Fitting an antibody to a bacterial DNA primase

Let's begin with a glycine. It sat just past the end of a helix in our target, a DNA primase from an unclassified Dyella, and with no side chain it left the surrounding backbone open to approach.

Here is the target, which may be one domain of the enzyme: MTFRTINESTLPRNWRKRLPRPMDYYPSELRALRRTYPGGIEGHCPFCGDRHRALKVDLRGAERHWRCFACDQQGDIVDFHHRKAGLSFESAVLSLMEMR

And here is the antibody Fv we started from: VH: DVQLQESGPSLVKPSQTLSLTCSVTGDSISRDVWSWIRKFPGNRLEYMGYVSYTGYTYYNPSLKSRISITRDTSKNQYYLDLNSVTTEDTATYYCANGDLSYWGQGTLVTVSA VL: DIVLTQSPATLSVTPGNSVSLSCRASQSVSRFLHWYQQKSHESPRLLIKYASTLESGIPSRFSGSGSGTDFTLSINSVETEDFGMYFCQQFKGSLKTFGGGTKLEIK

Co-folded model of the target and the binder:
Amino acid sequence: MTFRTINESTLPRNWRKRLPRPMDYYPSELRALRRTYPGGIEGHCPFCGDRHRALKVDLRGAERHWRCFACDQQGDIVDFHHRKAGLSFESAVLSLMEMR
Amino acid sequence: DVQLQESGPSLVKPSQTLSLTCSVTGDSISRDVWSWIRKFPGNRLEYMGYVSYTGYTYYNPSLKSRISITRDTSKNQYYLDLNSVTTEDTATYYCANGDLSYWGQGTLVTVSA
Amino acid sequence: DIVLTQSPATLSVTPGNSVSLSCRASQSVSRFLHWYQQKSHESPRLLIKYASTLESGIPSRFSGSGSGTDFTLSINSVETEDFGMYFCQQFKGSLKTFGGGTKLEIK
Repeated sequence: MTFRTINESTLPRNWRKRLPRPMDYYPSELRALRRTYPGGIEGHCPFCGDRHRALKVDLRGAERHWRCFACDQQGDIVDFHHRKAGLSFESAVLSLMEMR
Repeated sequence: DVQLQESGPSLVKPSQTLSLTCSVTGDSISRDVWSWIRKFPGNRLEYMGYVSYTGYTYYNPSLKSRISITRDTSKNQYYLDLNSVTTEDTATYYCANGDLSYWGQGTLVTVSA
Repeated sequence: DIVLTQSPATLSVTPGNSVSLSCRASQSVSRFLHWYQQKSHESPRLLIKYASTLESGIPSRFSGSGSGTDFTLSINSVETEDFGMYFCQQFKGSLKTFGGGTKLEIK
């Protein structure tokens, strides 16, 4: 049995640097968006029934990580997008790069 | 190498639940996004929804609370349940991956009294 | 919903001639558009991905172009096996939508 690996061969080498900034992406994707100090945003988690802004994005961290404190799902911006848009990893990266 | 195969009843009575199975071979369903699509008489295609590899689901708003997509990773299968069907749900039902690059052969489901 | 409008609805062609099929989106989908062929009693077959990339195993007489809202599928020198339905499909977001299709038929 061979596990399928994510095929990055069609992506530019520097694709990670060509992703949108969190504030250029999350406002259109989160409901009830609110900024938090000293460097975060929060909103309703689109992946569960949360209505208490349980999804938090830390803008100060090196990876710009998000986590929902209601359902414990988490990841980076690509993890968020592929999950919410129902796309493969490669398609999600390509979609995000168009938003930059 | 990835193959998808729909199975389930071909005839369902109005008000009942339409239940279909998609069996996937050649890849693990825990690594992709898995979709249901249907084609009505007259060649109109409608995307129904997906289940992600983490178990998150998305449903077409037109189907609202009637639809449920679930999976069983140990059987490498995922499922469609469509509640309270009417004759307008008569269609050919397809399973496919998230990018819609691999499709099953389709199964015609007729909703008739 | 992003509406995809395909034209013409039916296209009659003599084998050997070239044709172009149109797909127009109600709002930009960038290049996140696929083209499919569906013959009678078959499942959809992916032809062109990301608006212009030919899928492996698809004859080079098929090509795609466009981005944003206007997309074209071209078939150079149509062959008899090319007759059937052609659909465009956008995948910009969670809700994927399909065009109404173009029927390619023998003249």

Every structure and outcome you'll hear about came from computer prediction, and none was measured. Numbering runs sequentially along each chain, without an antibody scheme. I'll label binder residues heavy or light, so any other residue is the target's.

The first step was heavy Y56->L + heavy D99->H. The tyrosine, in CDR-H2, lay against F47 and R83, while the aspartate, in CDR-H3, hydrogen-bonded to S88, its backbone, and S91. In this variant, predicted recognition of the target was far poorer. No reliable pose emerged. Losing either a broad ring or a carboxylate suited to serine hydroxyls could have been responsible. The starting design remained the current lead.

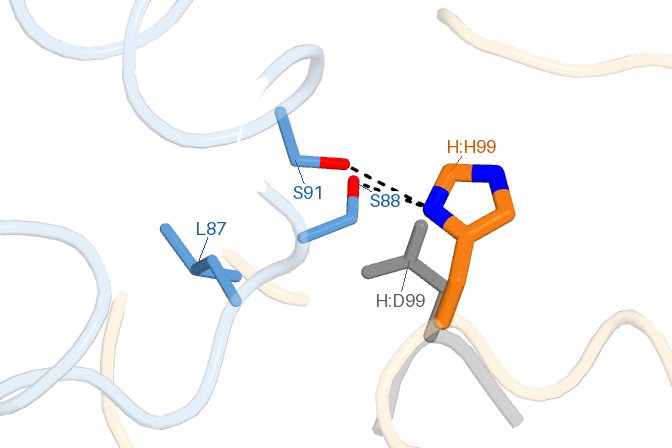
Heavy D99->H is shown beside L87, S88 and S91, with the old side chain gray, the new one orange and the target's residues blue. Throughout, dashed lines are the polar contacts of just the one model drawn; the discussion ignores those that don't recur across predictions.

Next came heavy R31->L + heavy Y50->R. The arginine, in CDR-H1, only grazed R4. The CDR-H2 tyrosine covered A85 and our glycine, G86, and hydrogen-bonded to the backbone of R83, K84 and G86. The pair was thought to leave the binder much less able to bind, and the complex could not be modelled with confidence. I'd suspect heavy position 50, where a flexible, charged chain replaced a flat ring.

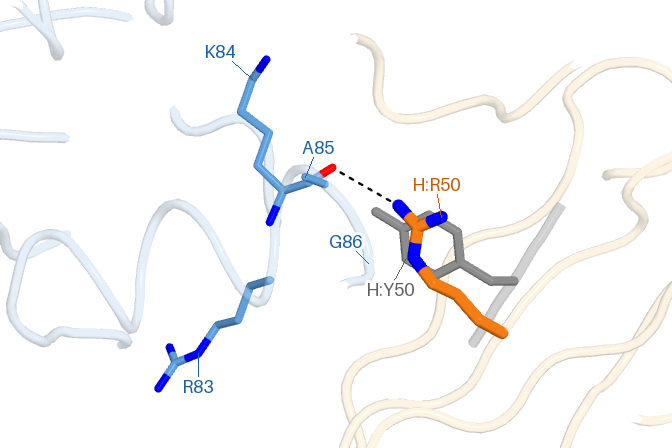
Heavy Y50->R is shown with target residues R83 through G86.

Step three was light S94->P, in CDR-L3, where the serine hydrogen-bonded to the backbone of K84. For this variant, we expected binding on par with the current lead's. Proline gave up the bond and rested against K84, so packing may have made up the difference. The edit was not kept.

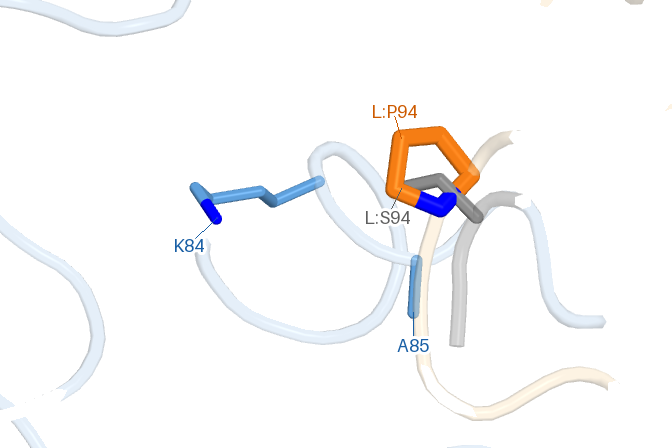
Light S94->P is shown beside the target's K84 and A85.

Then we had heavy Y56->F + light F91->V. The tyrosine touched F47 and R83, and the CDR-L3 phenylalanine touched L87. Regarding the target, this variant was predicted to be a far worse binder than the current lead. Its placement was uncertain. Valine may have been too short to reach L87, although the missing tyrosine hydroxyl could also have mattered.

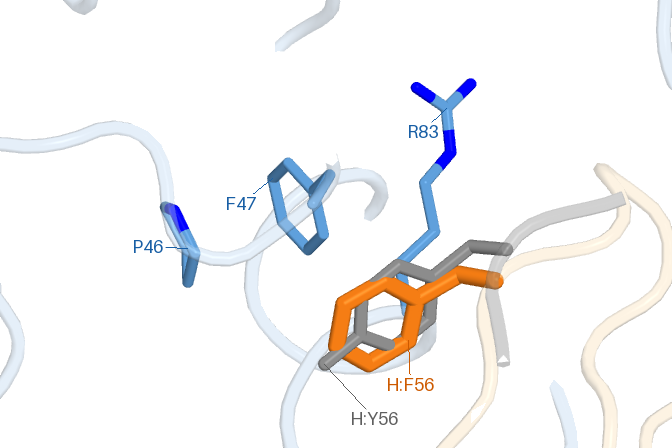
Heavy Y56->F is shown with the target's P46, F47 and R83.

Step five was heavy V33->T + light F32->L. The CDR-H1 valine sat on G86, and the CDR-L1 phenylalanine lay along a helix at S95 and E98. So, this variant versus the current lead: the variant was predicted to bind tighter, and it took over with both edits. The new residues kept the same partners, so the contacts didn't explain the gain. Perhaps threonine suited the polar backbone, or leucine fitted the helix more comfortably.

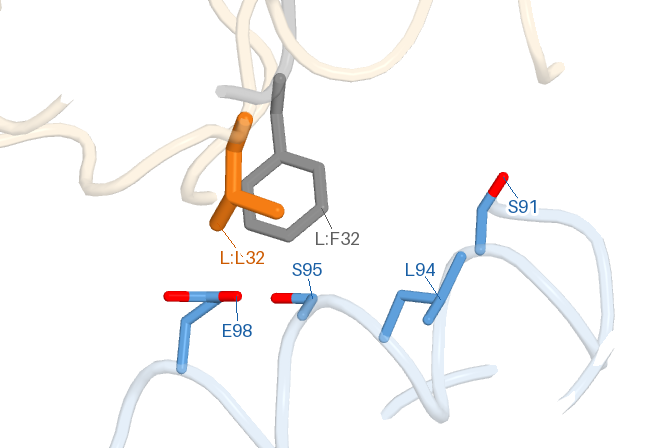
Light F32->L is shown against the target's S91, L94, S95 and E98.

From there came heavy T33->V + light L32->K, replacing the threonine on G86 and the leucine on S95 and E98. In this variant, computed recognition was much poorer, with no trustworthy pose. Valine had been workable at the start, which made lysine the likelier cause. Even with acidic E98 nearby, this spot seemed to prefer nonpolar packing.

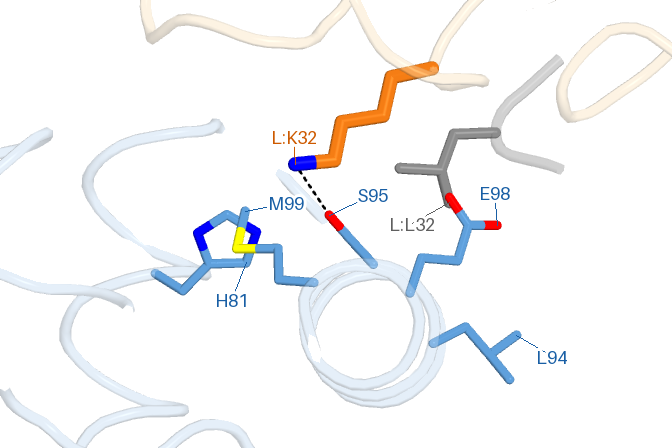
Light L32->K is shown among the target's H81, L94, S95, E98 and M99.

Step seven was heavy Y56->L alone. In the current lead, that tyrosine leaned on F47. The edit was thought to leave the binder far less able to bind, and no dependable arrangement was found. Being hydrophobic was apparently not enough here, since leucine lacks the reach and flat face that tyrosine can offer another ring.

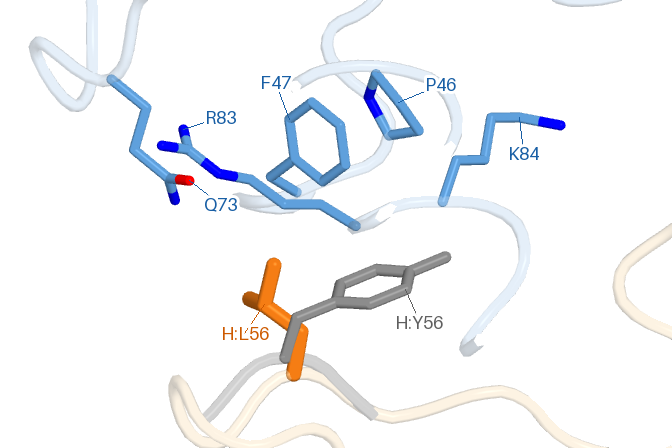
Heavy Y56->L is shown near the target's P46, F47, R83 and K84.

Step eight was heavy S52->F, at a CDR-H2 serine with no consistent target contact. For this variant, we expected binding to be stronger than the current lead's, and the edit was carried forward. The phenylalanine reached H82 and R83. It probably filled unused space beside the helix, where histidine and arginine both offer flat groups for a ring to lie against.

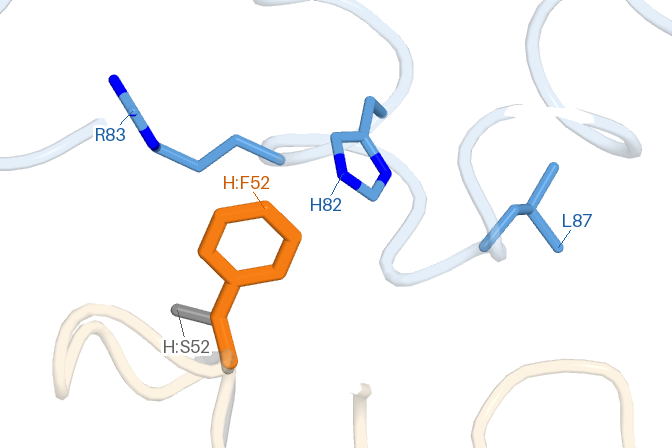
Heavy S52->F is shown with the target's H82, R83 and L87.

Next was heavy Y56->D, with the tyrosine now touching both F47 and R83. The variant was predicted to be a much worse binder than the current lead. Yet aspartate formed a salt bridge with R83, and heavy T54 gained a hydrogen bond to that same arginine. Polar pairings must compete with water, and these presumably could not repay the lost aromatic packing.

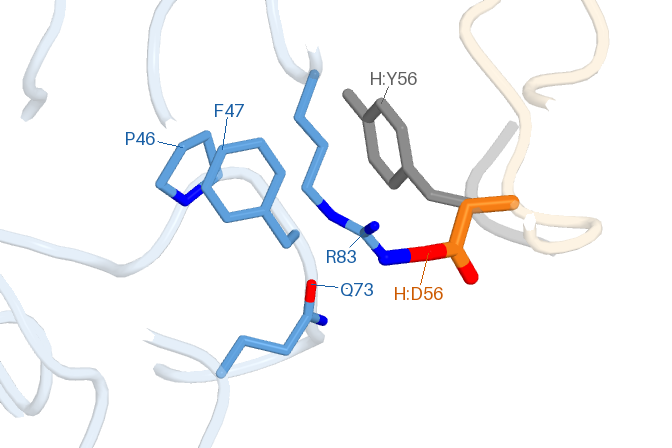
Heavy Y56->D is shown with the target's P46, F47, Q73 and R83.

Step ten was heavy Y50->W + heavy T54->S. The tyrosine covered A85 and G86 and bonded to the backbone of R83 and K84, while the CDR-H2 threonine just brushed R83. So, against the current lead, the variant was computed to bind far more weakly. Tryptophan spread over K84, A85 and G86, and serine still brushed R83. Heavy T33 and heavy Y53 gained hydrogen bonds, but heavy Y56 came off R83 and heavy D99 lost its bond to the S88 backbone. The larger ring may have nudged the whole interface out of position.

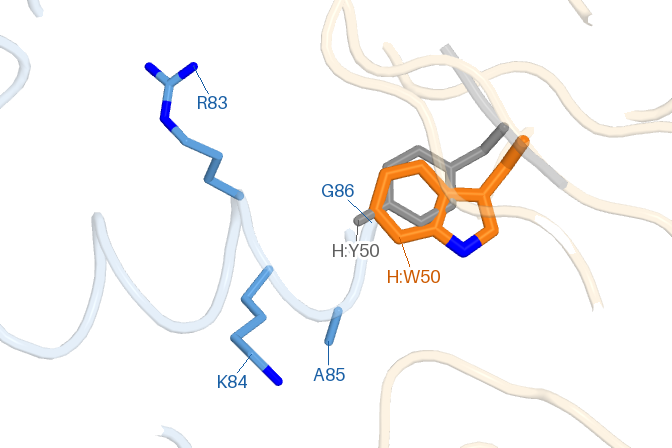
Heavy Y50->W is shown over target residues R83 through G86.

Then came heavy D32->S + light R31->N. The CDR-H1 aspartate hardly reached S88, whereas the CDR-L1 arginine lay against E98 and made a salt bridge with it. In this variant, predicted recognition was far poorer. Serine had no lasting contact, asparagine touched E98 without the charge pairing, and light L32 slipped off E98. The lost salt bridge seemed the likeliest cause, though neither edit was tried alone.

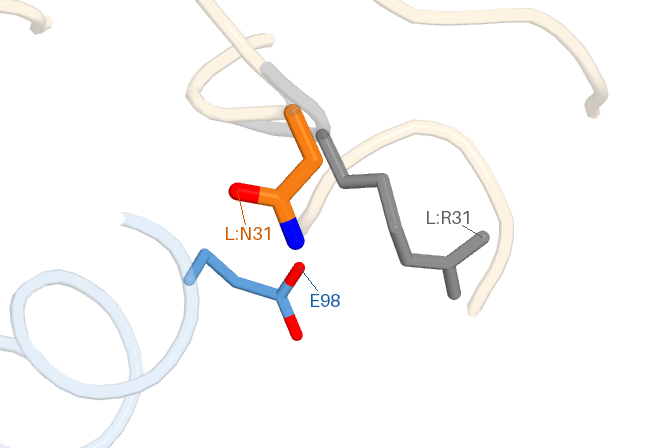
Light R31->N is shown beside the target's E98.

Step twelve was light L32->R + light S94->E. The leucine rested on S95 and E98, and the serine bonded to the K84 backbone. These edits were thought to leave the binder much less able to bind. Without a credible pose, we had no new contacts to read. Arginine may have repeated lysine's trouble at light position 32, and glutamate would be a poor partner for a backbone carbonyl.

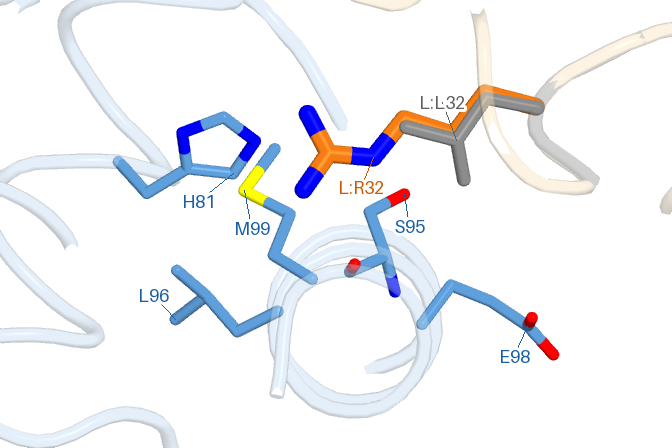
Light L32->R is overlaid on the earlier design's pose, near the target's H81, S95, E98 and M99.

Next we had heavy Y50->H + heavy G98->T. The tyrosine still covered A85 and G86 with its backbone bonds in place, and the CDR-H3 glycine skimmed G86 and L87. For this variant, we expected far weaker binding than the current lead's. Histidine kept only G86, and threonine made glancing contact from G86 to S88. Over at E98, light S30 took up the packing that light R31 lost. A smaller, more polar ring may have covered the helix end poorly, or threonine may have crowded the loop.

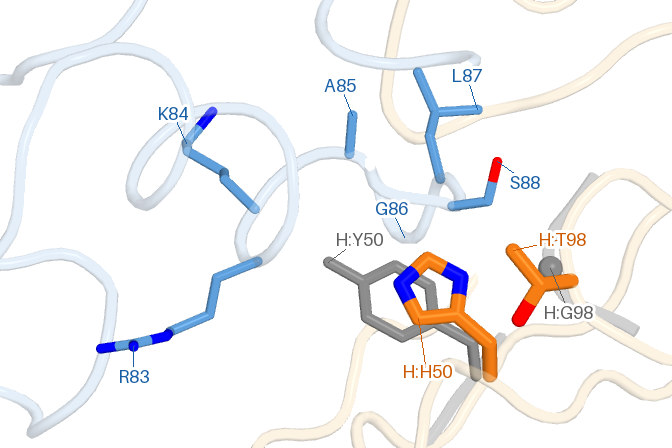
Heavy Y50->H + heavy G98->T are shown along target residues R83 through S88.

Step fourteen was heavy D99->L, at the aspartate that hydrogen-bonded to S88 and S91. Regarding the target, this was a far worse binder than the current lead in the prediction, with no convincing placement. Leucine is similarly branched but its side chain accepts no hydrogen bonds, which suggested that this polar network helped anchor the antibody.

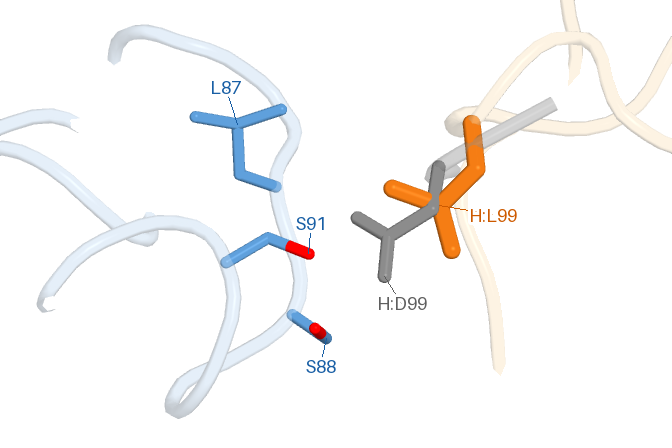
Heavy D99->L is shown with the target's L87, S88 and S91.

Step fifteen was heavy S28->G + heavy Y50->F. The CDR-H1 serine had no regular partner, while the tyrosine lay on A85 and G86 and bonded to the backbone of R83 and K84. So, this variant versus the current lead: the variant was predicted to bind tighter, and both edits were kept. Glycine stayed clear of the target. Phenylalanine held A85 and G86 without the hydrogen bonds, and heavy Y53 came away from H82. The ring, then, seemed to matter more than its hydroxyl, although the glycine could have contributed by relaxing its loop.

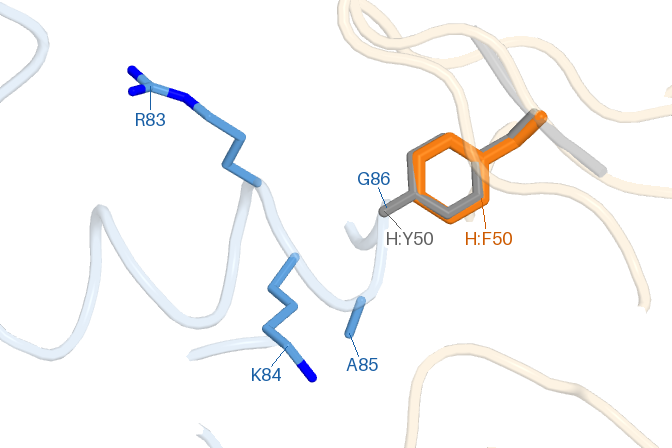
Heavy Y50->F is shown with target residues R83 through G86.

Then came heavy D32->N + heavy S101->V, in CDR-H1 and CDR-H3, where neither residue kept in touch with the target. In this variant, predicted recognition was intact, at about the same level. The replacements made no persistent contacts either, which probably explained why so little changed. The current lead stayed as it was.

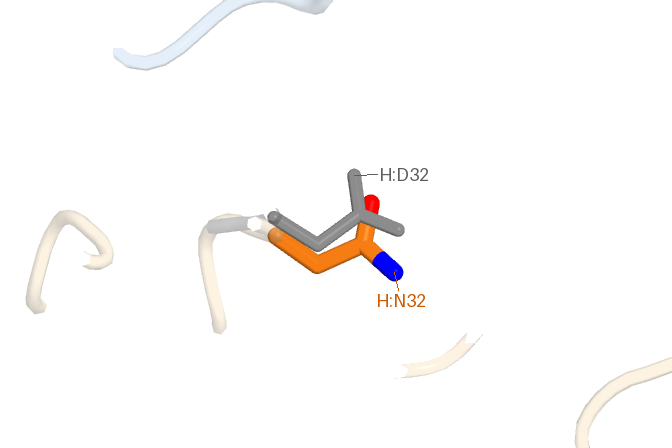
Heavy D32->N is shown with no target residue close enough to draw.

Step seventeen was heavy F50->L + heavy F52->Y. The first ring covered A85 and G86, and the second met H82 and R83. The pair was thought to leave the binder far less able to bind, and its position on the target was unresolved. Losing the flat ring over the glycine was a plausible reason, but the added hydroxyl might also have been hard to accommodate.

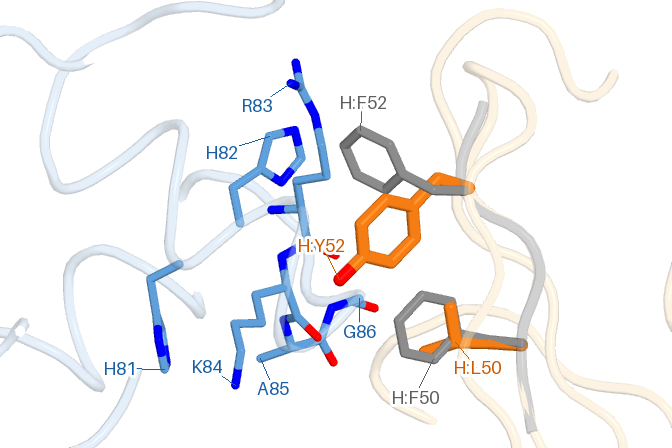
Heavy F50->L + heavy F52->Y are overlaid on the earlier design's pose, beside target residues H81 through G86.

The best design overall came from step fifteen, and here it is: VH: DVQLQESGPSLVKPSQTLSLTCSVTGDGISRDTWSWIRKFPGNRLEYMGFVFYTGYTYYNPSLKSRISITRDTSKNQYYLDLNSVTTEDTATYYCANGDLSYWGQGTLVTVSA VL: DIVLTQSPATLSVTPGNSVSLSCRASQSVSRLLHWYQQKSHESPRLLIKYASTLESGIPSRFSGSGSGTDFTLSINSVETEDFGMYFCQQFKGSLKTFGGGTKLEIK

It carried heavy S28->G + heavy V33->T + heavy Y50->F + heavy S52->F + light F32->L. It was predicted to bind far better than the start, and its interface was modelled with confidence.

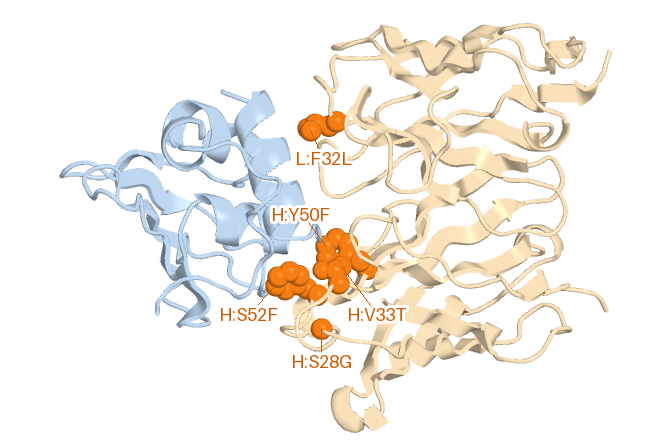
The whole final complex is shown with the target pale blue, the binder pale orange and the side chains that differ from the start as orange spheres.

So what did this target want? The predictions favored aromatic rings around the helix end: phenylalanine at heavy 50 over A85 and G86, phenylalanine at heavy 52 against H82 and R83, and tyrosine at heavy 56 on F47 and R83. They favored aspartate at heavy 99 for S88 and S91 and, judging from paired edits, arginine at light 31 for E98, with nonpolar leucine beside it at light 32. Around these, heavy T33 sat on G86, light F91 on L87 and light Y50 on S91 and L94, while light S94 and light K96 bonded to the backbone of K84 and A85.

The predictions went against leucine or aspartate at heavy 56 and against losing the carboxylate at heavy 99. With less certainty, because the edits came in pairs, they also went against positive charge at light 32, a small residue at light 91, and tryptophan, histidine, arginine or leucine at heavy 50. Near that glycine, they favored a well-fitting ring over extra hydrogen bonds.